# Editing a minibinder against thioredoxin domain-containing protein 17

The target is thioredoxin domain-containing protein 17 from Parasitengona.

Target sequence: MNEITVNSCSELNETLQQKKNEFRKIFILFTGSKDSEGNSWCPDCVKAEPVVKKTITKYSDQPSSLFVTAFVGARDVWKSAENAFRTSKDYRVRCVPTILKYGTSLRLEENQCADESLLEMLLEEE

Starting binder: GFKKLIKKVKKAAKKLKKRVGNSARLRRIKRYLRKQKRELKKLTKENGLGIDESDKADPEVRAKFDALYNPFAFILMLIEEYELQLKNQ

Computed backbone of the complex, before any changes:
Amino acid sequence: MNEITVNSCSELNETLQQKKNEFRKIFILFTGSKDSEGNSWCPDCVKAEPVVKKTITKYSDQPSSLFVTAFVGARDVWKSAENAFRTSKDYRVRCVPTILKYGTSLRLEENQCADESLLEMLLEEE
Amino acid sequence: GFKKLIKKVKKAAKKLKKRVGNSARLRRIKRYLRKQKRELKKLTKENGLGIDESDKADPEVRAKFDALYNPFAFILMLIEEYELQLKNQ
Repeated sequence: MNEITVNSCSELNETLQQKKNEFRKIFILFTGSKDSEGNSWCPDCVKAEPVVKKTITKYSDQPSSLFVTAFVGARDVWKSAENAFRTSKDYRVRCVPTILKYGTSLRLEENQCADESLLEMLLEEE
Repeated sequence: GFKKLIKKVKKAAKKLKKRVGNSARLRRIKRYLRKQKRELKKLTKENGLGIDESDKADPEVRAKFDALYNPFAFILMLIEEYELQLKNQ
């Protein structure tokens, strides 16, 4: 499957506008931003990262699928009630990590994003 | 509650089996649910609590109940989404 990284809600919106007709399935991971040394403030995001990478690789033969990684900001930016990912009516992100299937009610939250079986169920071809 | 959710998931999985048969996807869901139910039974026994009494547990044990509960909710939504897709074919 195809992968894109975005660093703001505005960039996510623009990316989805550009890509929505190119892909049958779009998944979005919302995760804590990393500092200049590559360190994450989000323990659950750190636990999820290797499992998500493994599962994306396992399902890499899906040319009609797009996986977007959206960095939601540093911890204090994320904790603001006015963070754009939280206030967006399309995403309504409550916690990180969150993986949603865009256009559906399906999402995995927090430690669920480190559960390989649930990730496989989310990402597998239907 | 948790008991009610488990009933909903079982009913949804049974309905899906009637419509699409015992597919590899459905077998994976069933295997996962059996594992989660075993862990839930173990957690209730270890703490002397009913499956819907997690609010009586201290925060650490309550978090373990939530970790078992949330996957059932996801699987219910997954089955319901698949049913909707079949209906719209």

All structures here, and all verdicts on whether an edit helps, harms or preserves binding, are computed rather than measured.

## Round 1

What do R28W and I29T do to the starting binder?

Prediction: The variant ranks far lower. Binder Arg28 originally lies against target Met121 and forms a salt bridge with Glu124, while binder Ile29 only grazes Met121. Tryptophan cannot supply that charge, but the variant has no reliable bound structure, so the cause is uncertain.

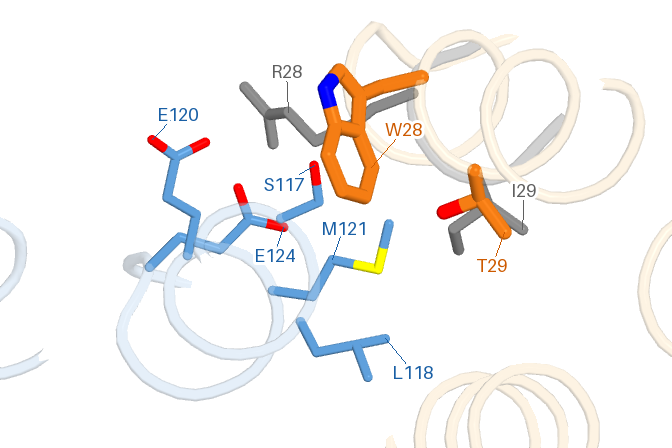
R28W and I29T, laid onto the earlier pose near target Met121 and Glu124, with old side chains gray, new ones orange and target residues blue. In every panel, a dashed line is a polar contact in that particular model; the description keeps to bonds found in a majority of the models.

## Round 2

How does the binder fare with R28Y and L78Q?

Prediction: It is expected to be a much weaker binder. No dependable pose emerges. Tyrosine removes the charge facing target Glu124, and glutamine puts a polar group where binder Leu78 meets target Leu106 and Met121. Either could be costly.

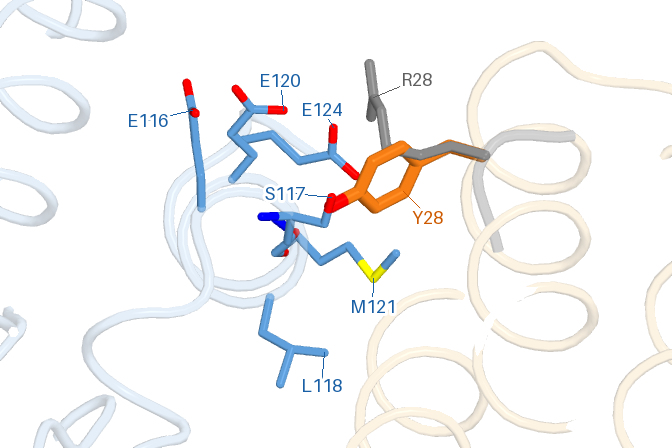
R28Y, laid onto the earlier pose near target Met121 and Glu124.

## Round 3

What follows from R28H with P71E?

Prediction: Predicted binding is weaker. Binder His28 keeps the contact with target Met121 but loses the salt bridge. Binder Pro71 rests on target Leu118, whereas Glu71 only brushes it and Gln112. Binder Phe74 also loses target Leu122, so both charge pairing and hydrophobic contact may suffer.

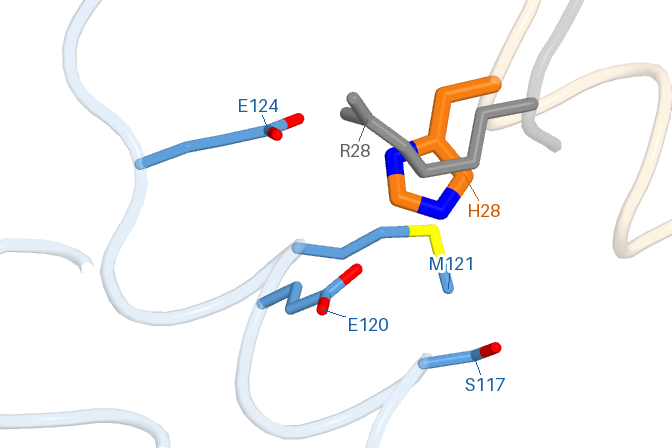
R28H beside target Met121 and Glu124.

## Round 4

Does P59E make a difference?

Prediction: It ranks about the same and is not kept. Neither proline nor glutamate at binder position 59 makes lasting contact with the target, which probably explains the indifference.

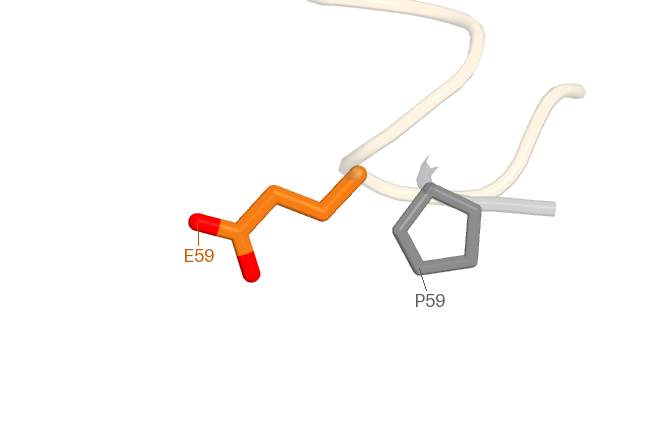
P59E, with no target residue close enough to draw.

## Round 5

What happens with F74R and E81M?

Prediction: The pair is computed to be strongly unfavorable. Binder Phe74 sits among target Arg107, Leu108, Leu118 and Leu122, and binder Glu81 lies against target Thr104 and Leu106. Burying arginine among leucines is a plausible cost, though the variant cannot be placed with confidence.

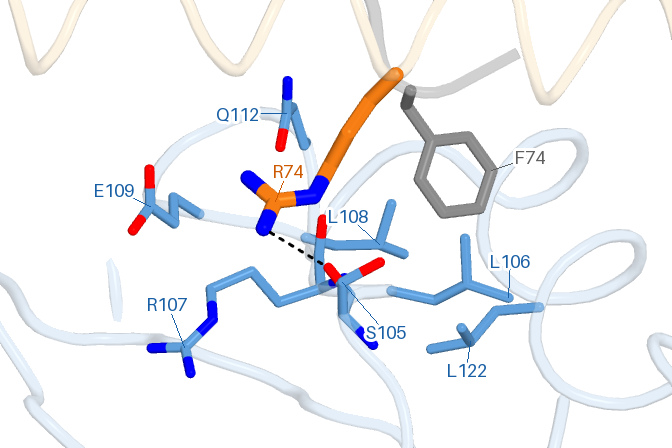
F74R near target Arg107, Leu108 and Leu122.

## Round 6

How do R28G and M77W compare with the best design so far?

Prediction: They score far below it. Glycine removes the binder side chain that reaches target Met121 and Glu124, while tryptophan adds bulk where binder Met77 skims target Ser105 and Leu106. Without a trustworthy pose, neither edit can be singled out.

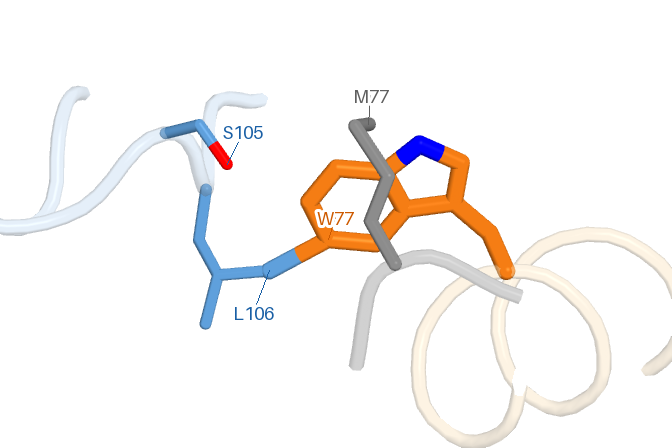
M77W near target Ser105 and Leu106.

## Round 7

What is the effect of A67S and E81F?

Prediction: Predicted binding is essentially unchanged, and neither edit is kept. Binder Ser67, like alanine, only grazes target Asn111. Binder Phe81 retains target Thr104 and Leu106 and also reaches Lys101, with no evident benefit.

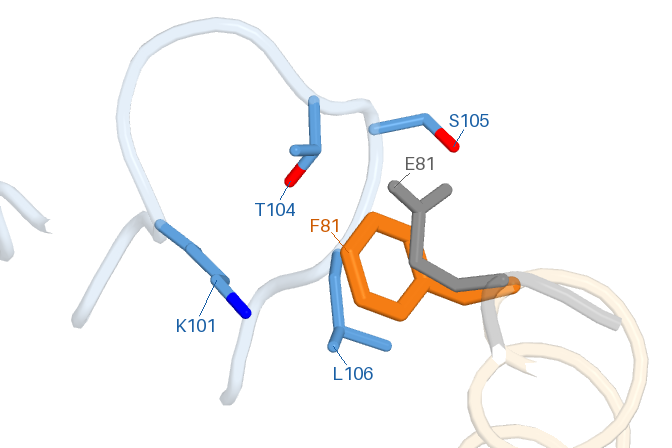
E81F beside target Lys101, Thr104 and Leu106.

## Round 8

Where do F74G and L78I leave the design?

Prediction: It ranks about level, so the starting design stays. Glycine gives up most of binder Phe74's hydrophobic contact, and binder Ile78 trades target Leu106 for Leu118 while keeping Met121. Binder Ala67 and Asn70 gain hydrogen bonds to target Asn111, which may compensate.

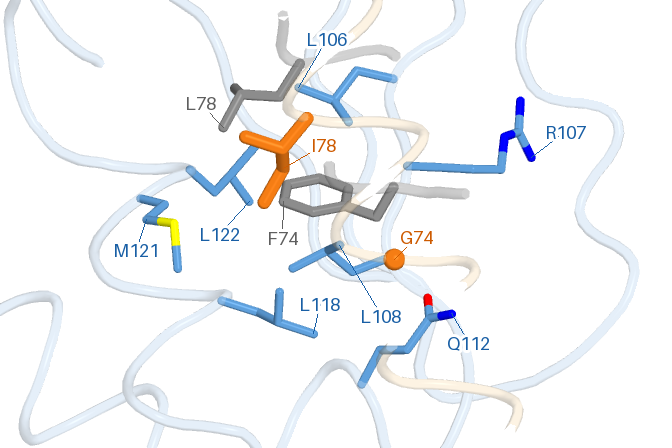
F74G and L78I among target Leu106, Leu108, Leu118 and Met121.

## Round 9

What about F74L with I75V?

Prediction: This is expected to be a far weaker binder. Both edits shrink hydrophobic side chains, one facing the target's leucines and the other its Met121. No credible pose results, and since glycine at binder position 74 is tolerated in round 8, lost bulk there is not a sufficient explanation.

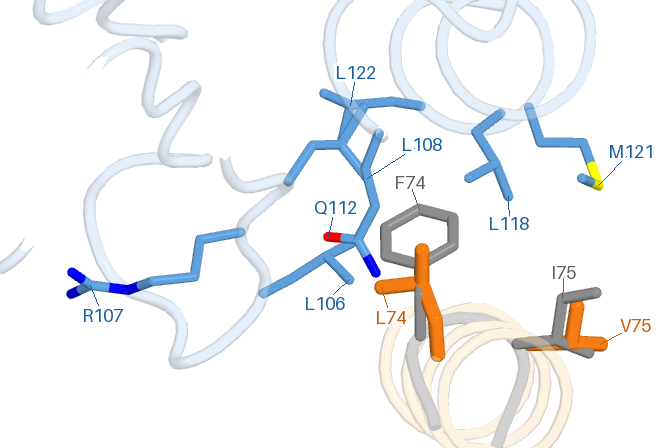
F74L and I75V near target Leu108, Leu118, Met121 and Leu122.

## Round 10

How does the binder respond to N70L and F74W?

Prediction: It ranks lower. Binder Trp74 extends to target Leu106 and Met121 and hydrogen bonds to the backbone of Arg107. Binder Leu70, however, lacks the backbone hydrogen bond that Asn70 makes with target Gln112.

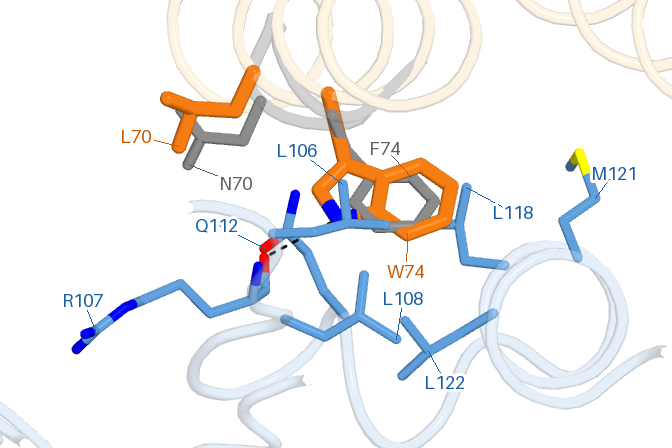
F74W and N70L near target Arg107, Gln112 and Leu118.

## Round 11

What does F74W do alone?

Prediction: It is computed to be unfavorable. The tryptophan makes the same wider contacts, yet binder Asn70 loses its bond to target Gln112 and binder Glu81 loses target Leu106. The larger ring may disturb how the rest of its helix sits.

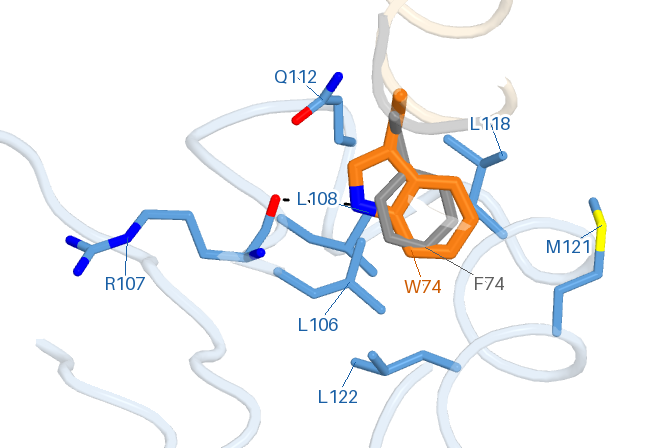
F74W among target Leu106, Arg107, Leu108 and Leu118.

## Round 12

What comes of L78K?

Prediction: Predicted binding is much weaker. Binder Lys78 still touches target Leu106 and gains a hydrogen bond to the Met121 backbone, but it gives up leucine's hydrophobic contact with Met121 and approaches target Lys101. Repulsion between the lysines, on a largely nonpolar surface, probably outweighs a new salt bridge from binder Glu81 to Lys101.

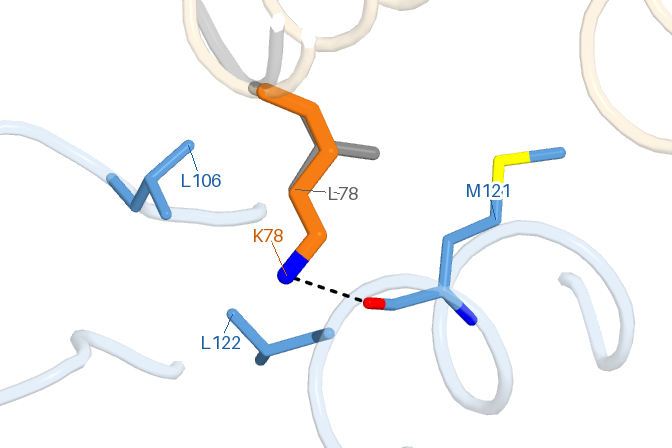
L78K beside target Leu106, Met121 and Leu122.

## Round 13

How do Y32K and M77Y turn out?

Prediction: The variant scores far below the best design so far. Binder Tyr32 hydrogen bonds to target Asp115 and covers Ser117, Leu118 and Met121, whereas Lys32 makes only glancing contacts. Binder Tyr77 bonds to the backbone of target Ser105 and Arg107, but the pose moves and binder Arg25 and Arg28 both lose their salt bridges to target Glu124, a likely cost.

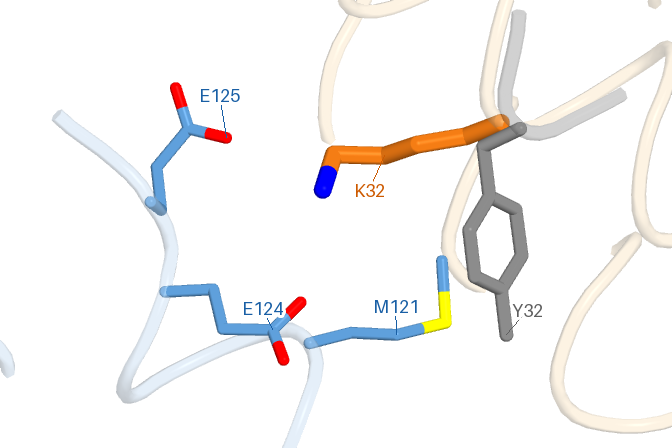
Y32K near target Met121, Glu124 and Glu125, with the old binder laid onto the new pose.

## Round 14

What results from R25F and Y32H?

Prediction: The pair ranks higher and is carried forward. Binder Phe25 gives up arginine's contacts with target Met121, Glu124 and Glu126. The binder settles into a new position, where its His32 keeps target Met121 and hydrogen bonds to Glu124 instead of Asp115. Binder Arg31 gains a salt bridge to Glu124, and binder Phe74 reaches Met121. This rearrangement may explain the gain, which cannot be assigned to either edit alone.

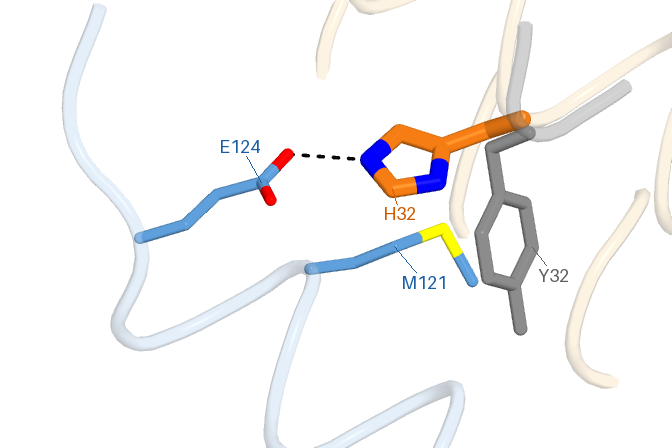
Y32H beside target Met121 and Glu124, with the old binder laid onto the new pose.

## Round 15

What does R28K do to the best design so far?

Prediction: It is expected to be a stronger binder, and the edit stays. Binder Arg28 forms a salt bridge with target Glu124 and a hydrogen bond to its backbone. Lys28 keeps the backbone bond, adds another to target Met121 and pairs with Glu126 instead. Unlike the earlier replacements here, lysine preserves the positive charge, and its smaller tip may fit these backbone oxygens better.

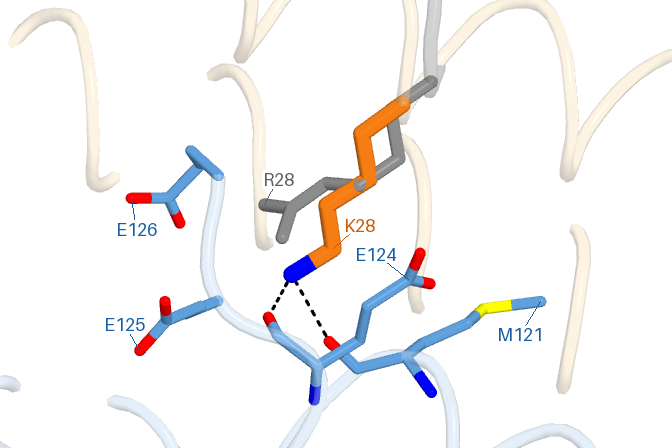
R28K beside target Met121, Glu124 and Glu126.

## Round 16

What happens when P71R and L78M are added?

Prediction: Predicted binding is stronger, and both edits are kept. Binder Pro71 only skims target Ser117, Leu118 and Met121, whereas Arg71 lies along them and forms a salt bridge with Asp115. Binder Met78 keeps target Leu106 and regains Met121, which Leu78 lost in round 15. Either edit, or both, could be responsible.

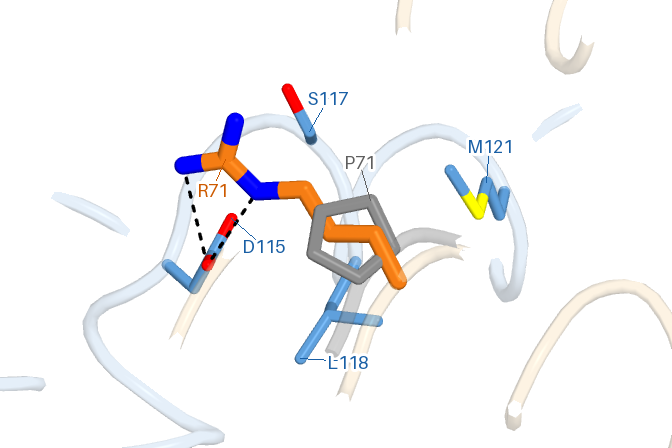
P71R beside target Asp115, Ser117, Leu118 and Met121.

## What this target wants from a binder

The best design overall carries R25F, R28K, Y32H, P71R and L78M. It ranks far higher than the start, with a confidently modelled interface.

Final binder: GFKKLIKKVKKAAKKLKKRVGNSAFLRKIKRHLRKQKRELKKLTKENGLGIDESDKADPEVRAKFDALYNRFAFILMMIEEYELQLKNQ

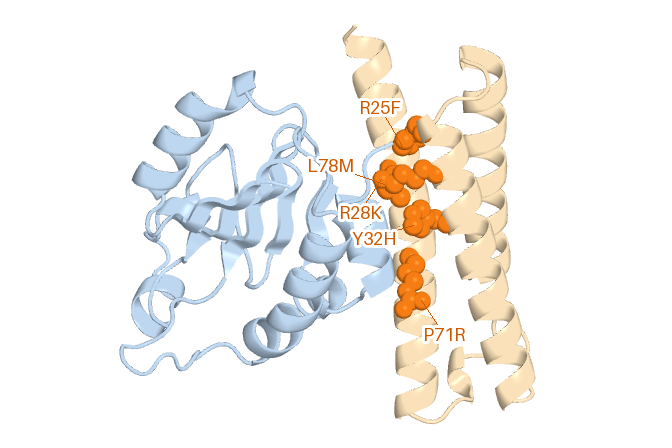
The final complex, with the target pale blue, the binder pale orange and the side chains that differ from the start as orange spheres.

The predictions favor nonpolar side chains over the target patch formed by Leu106, Leu108, Leu118, Met121 and Leu122. Binder Phe74, Ile75 and Met78 from the third helix cover it, with binder Glu81 hydrogen bonding to target Ser105 at the edge.

Around that patch, they favor positive charges and hydrogen bond donors facing the target's acidic residues. Binder Arg71 pairs with target Asp115, binder Lys35 with target Glu120, and binder Arg31 and His32 with target Glu124. Binder Lys28 bonds to the backbone of target Met121 and Glu124, and is the only gain isolated by a single edit.

The clearest things to avoid are lysine at binder position 78 and tryptophan at 74, each computed to be unfavorable alone. Every variant lacking a positive charge at position 28 also ranks lower, though each carries a second edit. Extra contacts at one position do not ensure stronger predicted binding, so judge each edit by what happens across the whole interface.